# Nanobody mutations at a helical surface of a UPF0250 protein

A surface that mixes carboxylates and hydroxyl groups with a small hydrophobic patch poses a chemical problem: a binder must cover the nonpolar atoms while replacing the hydrogen bonds that the polar groups make with water. The site studied here, formed by helices and adjoining loops of the UPF0250 protein GCM10007876_29280 from Oceanospirillaceae, was of this kind. The binder was a 114-residue nanobody.

Target sequence: MQNQEPPKIEFPCPGYPIKVLGENAHDFQDFVIETLRGLMPEDDIDLLGMRSAPSRNGRFLSITVKIVAQSEGHLSTIHETFMSSSRVRMVL

Starting nanobody: DVQLQESGGGLVQAGGSLRLSCAASGSISSPLVMGWWRQAPGKEREFVARIDKVGDTILADSVKGRFTISIDSAENTLALQMNRLKPEDTAVYYCFAISGKKYWGQGTQVTVSS

Structure prediction before any mutation:
């Protein structure tokens, strides 16, 4: 089947990956979890699959988690919420 | 220091309705998100609903079709209209706001008798 445009994301989108990069602090993963819990039901967050990894020089911590994204507006709100915190460097 | 103040809780029979309100102090300016959590005795707190700056809402599946979240921009207050209440909705309901930091209210008790 010929597709002339990239497929658009359909919502709700289960398994949508969010990556949050921030300062490497012992409670940063908890901060990410608690932020998401204020933005969506916990059942929409894959807590068991959540991963953390330090950056190469150890200055940052990257948290990767999959969620059920409800809309582009939902994703925009998640992004803006994380970026409003001084603890967060980047959201992908 | 009380920055969010809930009101409207109480005792109601199953099938009834309540409307919760939450007033934000001026120190919480232009929140990105406001919403409600609840916690029943002996259980972990549970997301109920939230609304963002443009009025987009997300509700927990357990309350969809029964609860409505809104912001009264003239009053700068968050509201939760709770219809067709069930005993399972019995909990302390907490208002929250996200504006750089996360803020919590003191909670208001909702009790639904069978």
């Amino acid at each position: 089947m010929q597709n002339q445009e990239p497929p658009k994301i359909e919502f709700p989108c289960p398994g949508y990956p969010i990556k949050v990069l921030g300062e490497n602090a012992h409670d940063f993963q908890d901060f990410v979890i608690e932020t998401l819990r204020g933005l969506m039901p916990e059942d929409d967050i894959d807590l068991l699959g959540m991963r953390s990894a330090p950056s190469r020089n150890g200055r940052f911590l990257s948290i990767t988690v999959k969620i059920v994204a409800q809309s582009e507006g939902h994703l925009s709100t998640i992004h803006e919420t994380f970026m409003s915190s001084s603890r967060v460097r980047m959201v992908l | 220091d009380v920055q969010l103040q809930e009101s409207g809780g109480g005792l109601v029979q199953a099938g009834g309705s309540l409307r919760l309100s939450c007033a934000a102090s001026g120190s919480i300016s232009s929140p990105l998100v406001m919403g409600w959590w609840r916690q029943a005795p002996g259980k972990e707190r549970e997301f109920v609903a939230r609304i963002d700056k443009v009025g987009d809402t997300i509700l927990a599946d357990s309350v969809k079709g029964r609860f409505t979240i809104s912001i009264d921009s003239a009053e700068n207050t968050l509201a939760l209209q709770m219809n067709r209440l069930k005993p399972e909705d019995t909990a302390v309901y907490y208002c929250f706001a996200i504006s750089g930091k996360k803020y919590w209210g003191q909670g208001t008790q909702v009790t639904v008798s069978s």

All structures and binding changes described here were predicted by a computational model, and none was observed experimentally. Residues are numbered sequentially along each chain, without an antibody numbering scheme. Each variant was built from and compared with the working design, meaning the best design up to that point.

## D56E/I58Q

In CDR2, Asp56 grazed target Gly73, and Ile58 lay against target Gln70 and His74. There was reason to expect that D56E/I58Q strengthened binding, and it became the working design.

Glu56 hydrogen-bonded to target Ser71, while Gln58 contacted target Pro41 and Gln70 and hydrogen-bonded to Asp44. Binder Arg50 also gained packing and a hydrogen bond with target His74. The longer acid and the new amide probably reached polar partners more readily, although their contributions could not be separated.

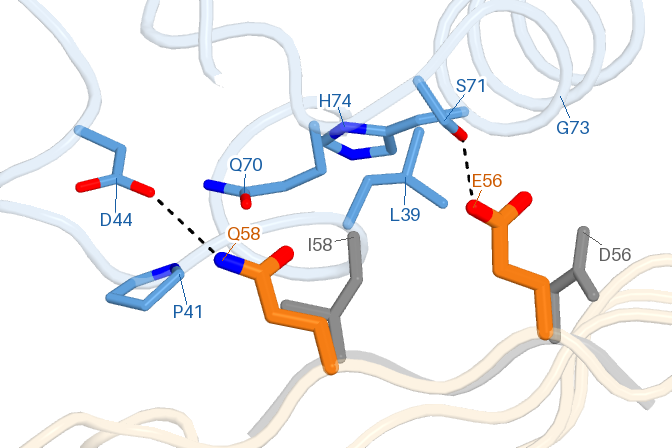
D56E/I58Q near target Pro41, Asp44, Gln70 and Ser71, with old side chains in gray, new ones in orange and target residues in blue. In every panel, a dashed line is a polar contact in that particular model; the discussion ignores those that don't recur across predictions.

## L32T/R50K

Leu32 in CDR1 rested on target Glu80. Arg50 in CDR2 lay against target Leu39 and His74, hydrogen-bonding to the Leu39 backbone and to His74. The predicted effect of L32T/R50K on binding was strongly negative, and the pair was dropped.

The model could not place this variant reliably. Lysine keeps the charge of arginine but lacks its broad guanidinium group, which may have been needed to bridge two partners. Thr32 could also have contributed.

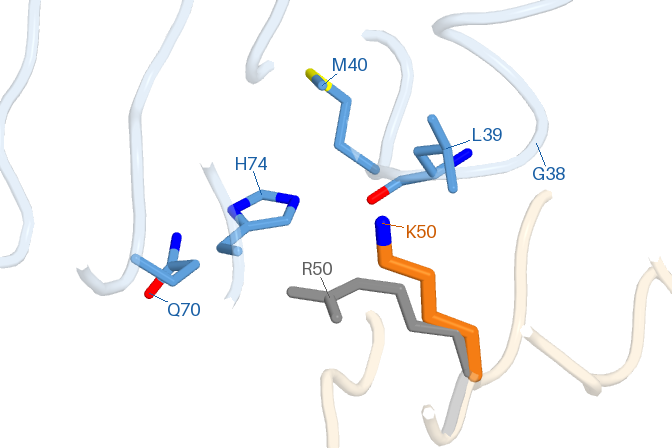
R50K superimposed on the working design's pose, near target Leu39 and His74.

## K102M

Lys102 in CDR3 hydrogen-bonded to target Thr35. The K102M variant was predicted to perform better than the working design and replaced it.

Met102 only brushed target Glu34, Thr35 and Gly38, and binder Phe47 lost its packing with target Gly38 and Leu39. These contacts did not explain the gain. One possibility is that methionine cost less to remove from water than a charged lysine.

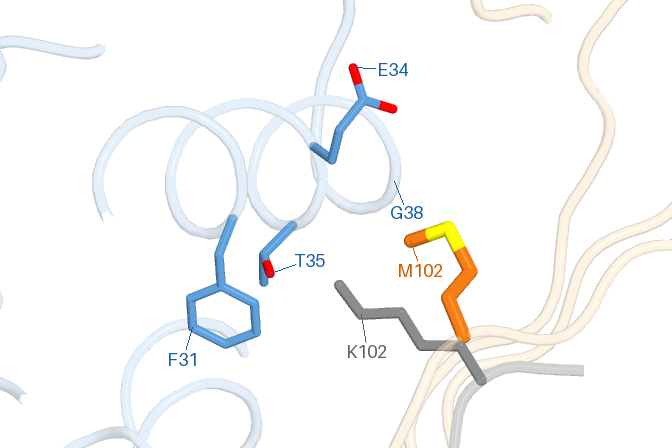
K102M beside target Glu34, Thr35 and Gly38.

## F96S

Phe96 in CDR3 covered target Gly38. With F96S, the complex was expected to be less stable, so phenylalanine was retained.

Ser96 made no persistent target contact, although binder Met102 settled against target Thr35 and Gly38. Glycine leaves the helix backbone exposed, and an aromatic ring probably filled space there that serine could not.

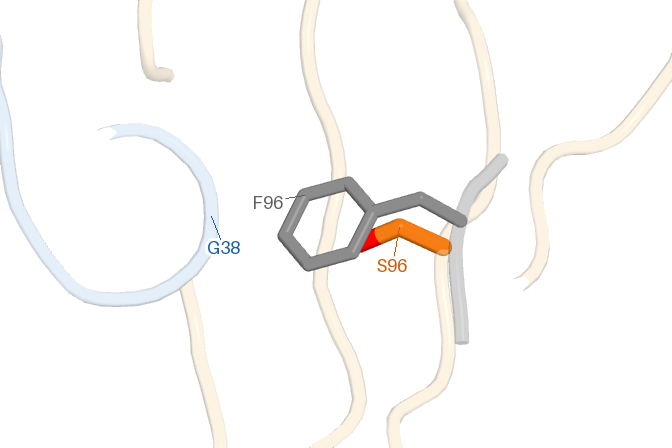
F96S opposite target Gly38.

## R50F/E56T

Binder Arg50 bridged target Leu39 and His74, and binder Glu56 hydrogen-bonded to target Ser71. Computed against the working design, R50F/E56T was strongly negative for binding and was not kept.

Phe50 contacted target Leu39, His74 and Thr77, and Thr56 met target Gly73, but the hydrogen bonds at both positions disappeared. So did the bond from binder Gln58 to target Asp44 and the salt bridge from binder Lys53 to target Glu80. Added nonpolar contact apparently could not replace this polar network.

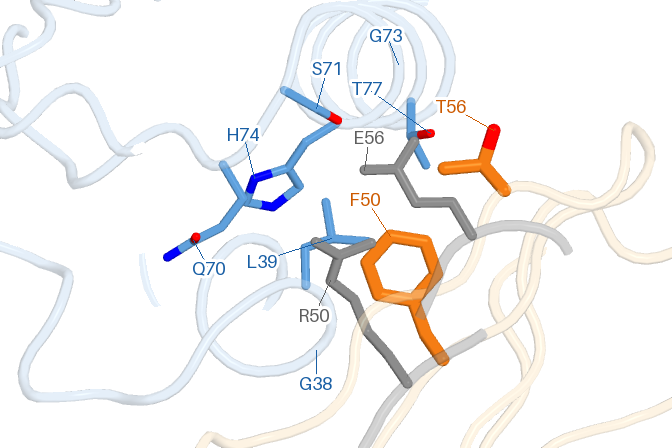
R50F/E56T with target Leu39, Ser71, Gly73, His74 and Thr77.

## D52P

Asp52 in CDR2 formed a hydrogen bond with target Thr77. There was reason to expect much weaker binding from D52P, and it was set aside.

No dependable binding geometry emerged. Proline removes the side-chain acceptor and restricts the backbone, so it may have distorted the loop that also carries binder Arg50 and Lys53.

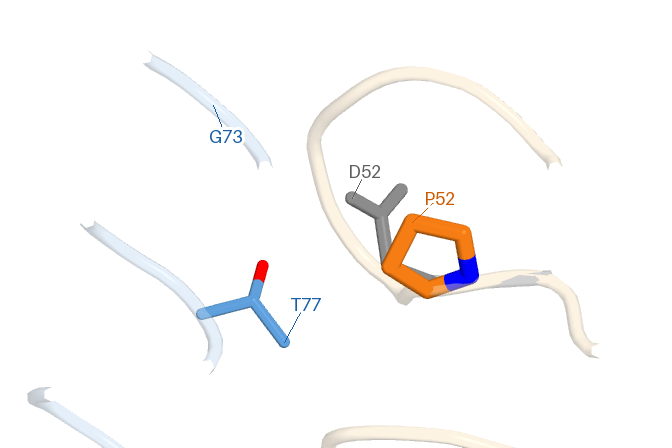
D52P overlaid on the working design's pose, beside target Gly73 and Thr77.

## R50L/E56G

This pair replaced Arg50, the partner of target Leu39 and His74, and Glu56, the partner of target Ser71. Its modelled effect on binding was strongly negative, and the working design stood.

The variant's position on the target was uncertain. Neither replacement offers a side-chain hydrogen bond, and glycine may also have loosened CDR2.

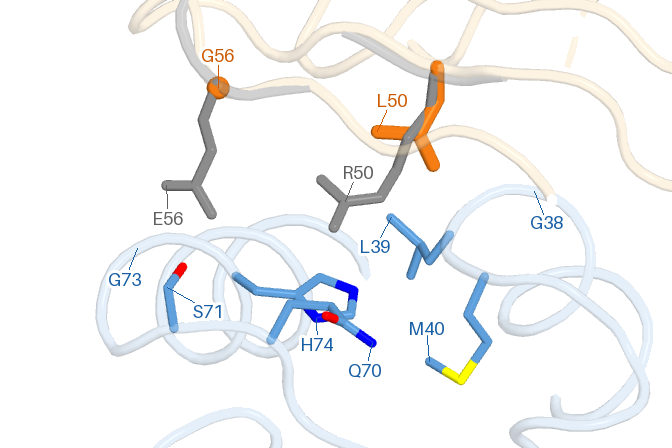
R50L/E56G placed on the working design's pose, near target Leu39, Ser71 and His74.

## L32Y

Binder Leu32 now contacted target Glu80 and Thr81. The L32Y variant was predicted to perform on par with the working design, and leucine stayed.

Tyr32 kept both contacts and reached target Ser84, while binder Lys53 lost its salt bridge to target Glu80. The position seemed to have room for a ring, with gains and losses perhaps cancelling.

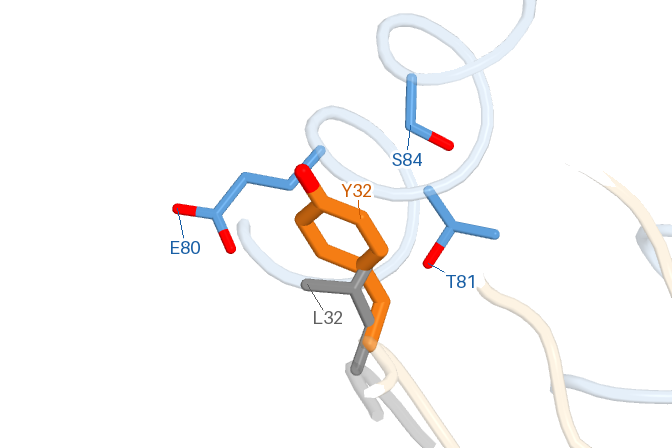
L32Y alongside target Glu80, Thr81 and Ser84.

## L32D/I98T

Leu32 lay against target Glu80 and Thr81, and Ile98 in CDR3 against target Leu39 and Thr81. With L32D/I98T, the complex was expected to be far less stable, and neither mutation was kept.

The model found no reliable arrangement. Asp32 would put a negative charge near target Glu80, and Thr98 would offer less hydrophobic surface to target Leu39. Either could have caused the loss.

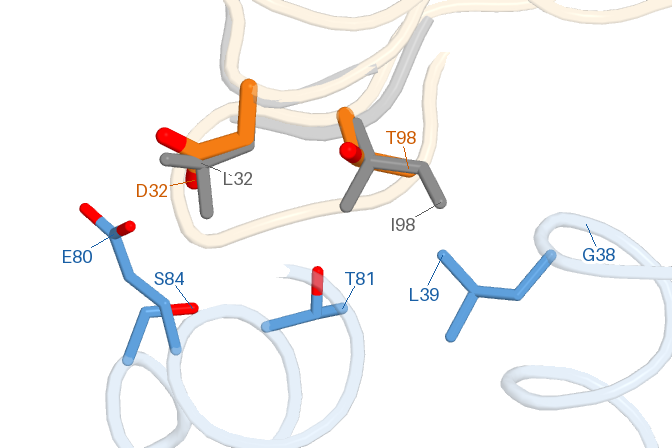
L32D/I98T superimposed on the working design's pose, with target Leu39, Glu80 and Thr81.

## R50G/K53R

Arg50 hydrogen-bonded to target Leu39 and His74, while Lys53, also in CDR2, paired with target Glu80. The computed comparison of R50G/K53R with the working design was strongly negative for binding, and the pair was discarded.

Contacts could not be assigned with confidence. Arg53 preserved the positive charge, so removal of the Arg50 side chain seemed the likelier cause, though this variant did not isolate it.

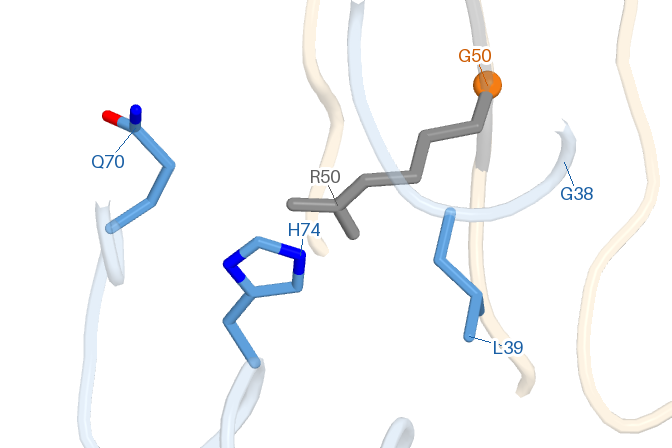
R50G overlaid on the working design's pose, near target Leu39, Gln70 and His74.

## R50V

Here only binder Arg50, spanning target Leu39 and His74, was changed. There was reason to expect that R50V made binding much weaker, and arginine was retained.

No well-defined complex was obtained. As a single mutation, R50V tied the loss to position 50, where a short, branched hydrocarbon presumably could neither span the two target residues nor satisfy their polar groups.

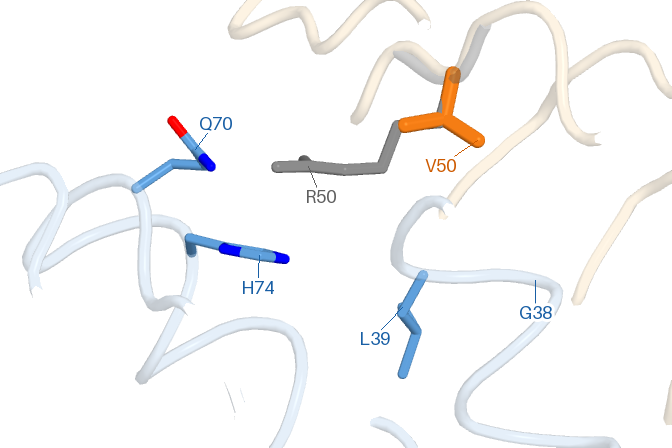
R50V placed on the working design's pose, facing target Gly38, Leu39 and His74.

## D52Y/K53R

Binder Asp52 and Lys53 engaged target Thr77 and Glu80, about one helical turn apart. The predicted effect of D52Y/K53R was strongly negative, leaving the working design unchanged.

The binding orientation was unresolved. Tyrosine may have been too bulky for the space beside target Thr77, but a contribution from Arg53 could not be excluded.

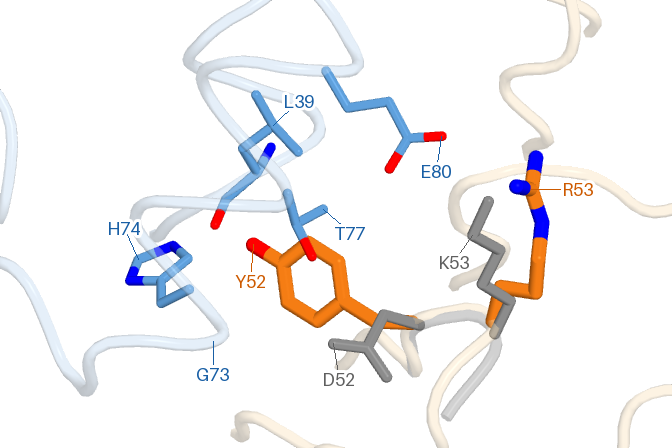
D52Y/K53R superimposed on the working design's pose, near target His74, Thr77 and Glu80.

## R50K/G100D

Arg50 held target Leu39 and His74, whereas Gly100 in CDR3 only skimmed target Ser84 and Ser85. The R50K/G100D variant was predicted to perform far worse than the working design and was not adopted.

It could not be positioned reliably. This second result with lysine suggested that charge alone was insufficient at position 50, although both lysine variants carried another mutation, and Asp100 might itself have strained CDR3.

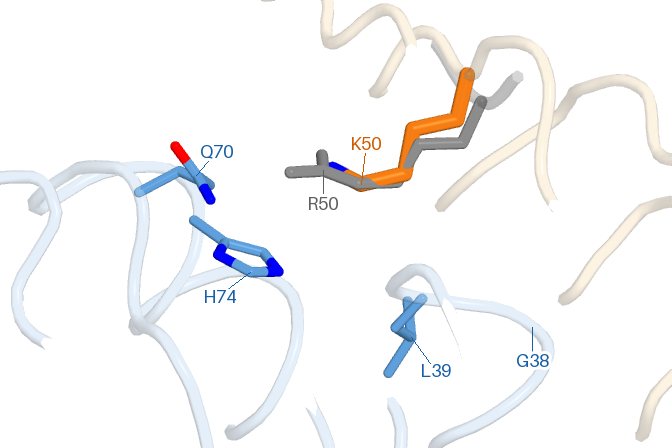
R50K with target Gly38, Leu39, Gln70 and His74.

## R50S

This mutation put a small hydroxyl side chain in place of the arginine that contacted target Leu39 and His74. With R50S, the complex was expected to be less stable, and Arg50 stayed.

Ser50 made only glancing contact with target Gly38 and Leu39, and binder Gln58 lost its hold on target Pro41 and Asp44. Binder Val33 and Phe47 gained packing against target Leu39, which may explain why the loss was milder than with valine.

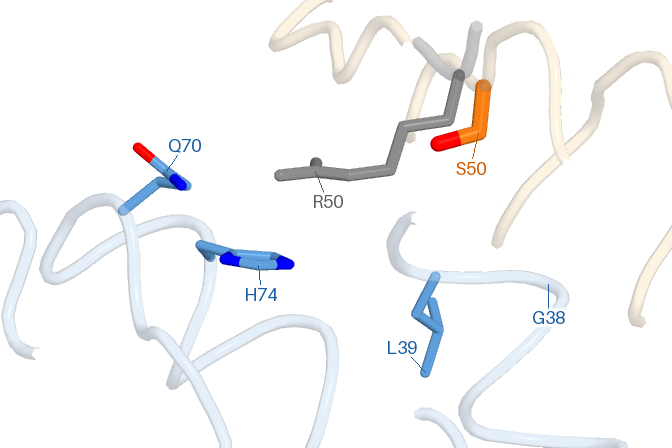
R50S near target Gly38, Leu39 and His74.

## V54A/S99R

Neither Val54 in CDR2 nor Ser99 in CDR3 contacted the target consistently. Computed against the working design, V54A/S99R was positive for binding, and both mutations were carried forward.

Ala54 still made no lasting contact, and Arg99 just reached target Ser84. However, the backbone of binder Gly100 gained a hydrogen bond to Ser84, binder Asp52 packed against target Thr77, and binder Glu44 no longer sat close to the like-charged target Glu42. The benefit was plausibly indirect, through a shift in loop or binder position, and could not be assigned to either mutation.

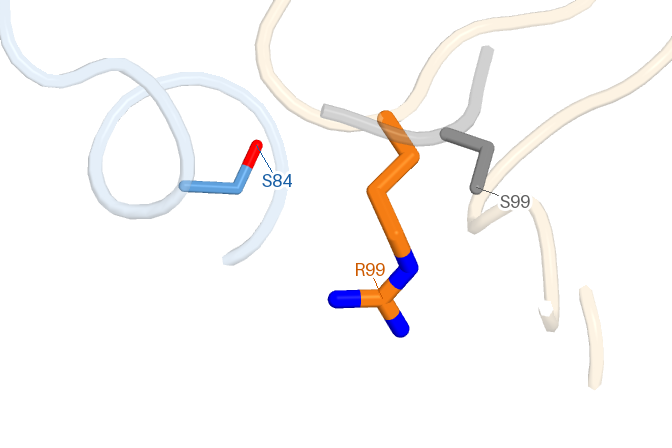
S99R beside target Ser84.

## D52S

Binder Asp52 now both hydrogen-bonded to target Thr77 and packed against it. There was reason to expect that D52S left binding neither stronger nor weaker, and aspartate remained.

Ser52 kept the packing, while binder Glu56 took over hydrogen bonding to Thr77 and contacted target Gly73 and His74. This may have offset the losses, which included the salt bridge from binder Lys53 to target Glu80. A negative charge at position 52 thus appeared dispensable.

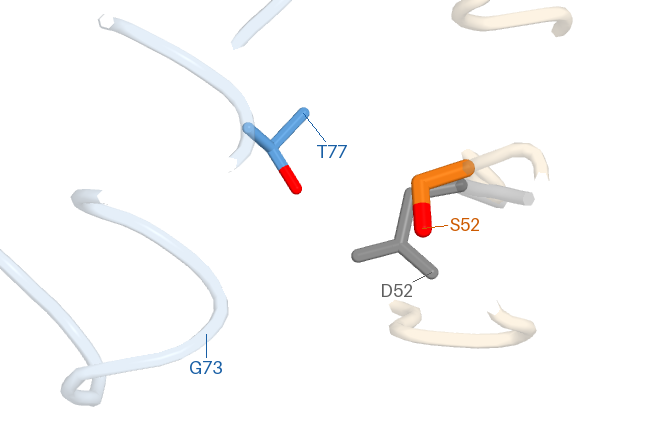
D52S next to target Gly73 and Thr77.

## M34A/K101D

Met34 in CDR1 and Lys101 in CDR3 had no regular partners on the target. The predicted effect of M34A/K101D was neutral, and the pair was not taken up.

Neither new residue engaged the target, and the other contacts were unchanged, consistent with both side chains lying outside the interface.

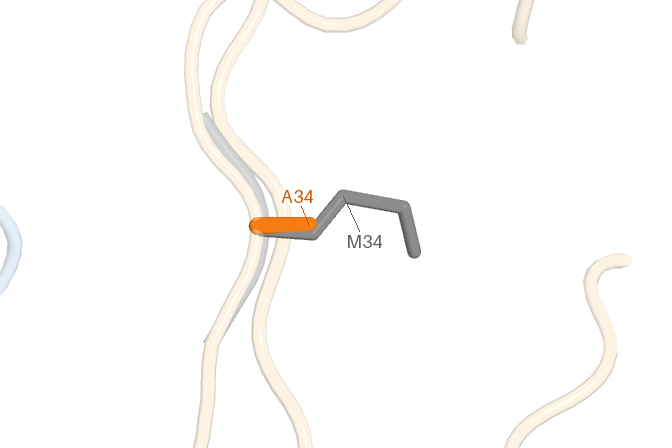
M34A, with no target residue near enough to be drawn.

## V33I/G100S

Val33 in CDR1 rested on target Leu39, and the Gly100 backbone hydrogen-bonded to target Ser84. The V33I/G100S variant was predicted to perform far worse than the working design and was dropped.

Ile33 kept target Leu39 and added Thr77, while Ser100 only brushed target Ser84 and Ser85. The backbone bond to Ser84 passed to binder Arg99, and binder Asp52 and Ile98 lost packing with target Thr77 and Thr81, respectively. Crowding by isoleucine or loss of a glycine-specific loop shape was possible, but these modest contact changes did not fully explain so large an effect.

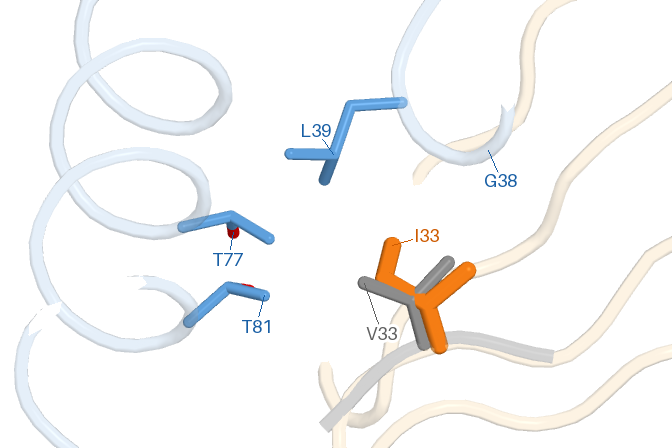
V33I among target Gly38, Leu39, Thr77 and Thr81.

## S30R/K101D

Ser30 in CDR1 and Lys101 in CDR3 made no sustained target contact. With S30R/K101D, the complex was expected to be about as stable as before, and the working design was kept.

Arg30 and Asp101 likewise found no partners, suggesting that charge mattered little at these positions.

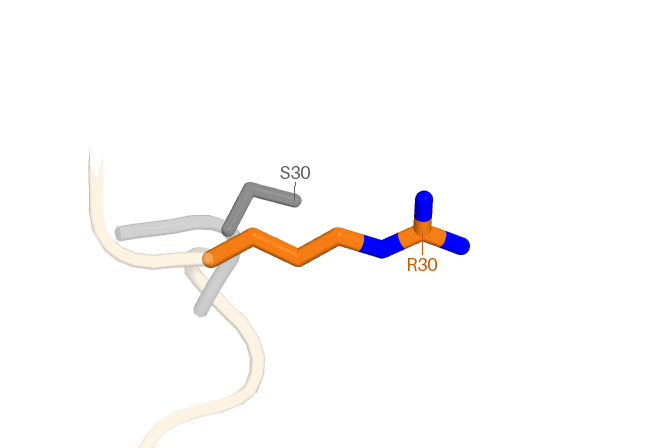
S30R, with no target residue close enough to appear.

## The design carrying V54A/D56E/I58Q/S99R/K102M

The best design overall combined D56E/I58Q, K102M and V54A/S99R. It was predicted to bind far better than the starting nanobody, and its interface was modelled with confidence.

Final sequence: DVQLQESGGGLVQAGGSLRLSCAASGSISSPLVMGWWRQAPGKEREFVARIDKAGETQLADSVKGRFTISIDSAENTLALQMNRLKPEDTAVYYCFAIRGKMYWGQGTQVTVSS

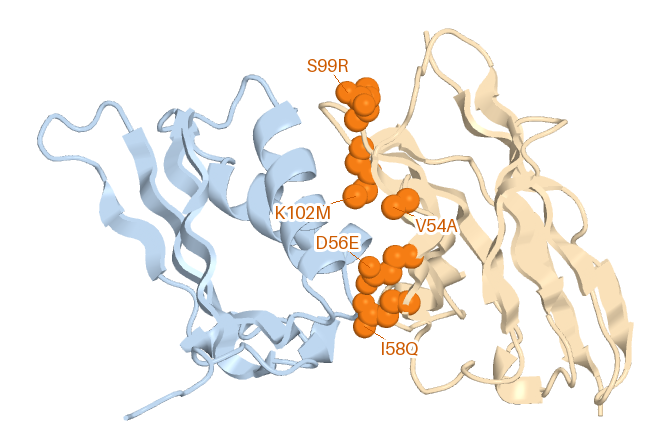
The final complex, with the target in pale blue, the binder in pale orange and the side chains that differ from the start as orange spheres.

## What the predictions favored at this site

The clearest preference was for arginine at binder position 50, where one side chain packed against and hydrogen-bonded to both target Leu39 and His74. Every variant that replaced it was predicted to bind less well. Around it, the predictions favored a polar CDR2, with Glu56 and Gln58 together reaching target Ser71 and Asp44, and a small polar residue, aspartate or serine, at position 52 facing target Thr77. The salt bridge from binder Lys53 to target Glu80 could be lost without net cost when other contacts formed.

The predictions also favored nonpolar cover over the helices, with phenylalanine at position 96 against target Gly38 and leucine or tyrosine at 32 against target Glu80 and Thr81. Methionine was preferred to lysine at 102. Binder Val33, Ile98 and the Gly100 backbone added contacts but were never changed singly. Framework Trp37, Arg45 and Phe47 engaged target Arg37, Met40 and Pro41 and were not varied. At the periphery, Ala54 with Arg99 helped, while the mutations tried at 30, 34 and 101 made little difference.

On these predictions, a designer should avoid replacing Arg50, putting proline at 52 or shrinking Phe96 to serine. Paired mutations also argued, less directly, against bulk at 52, against an acid at 32 combined with a polar residue at 98, and against enlarging Val33 and Gly100 together.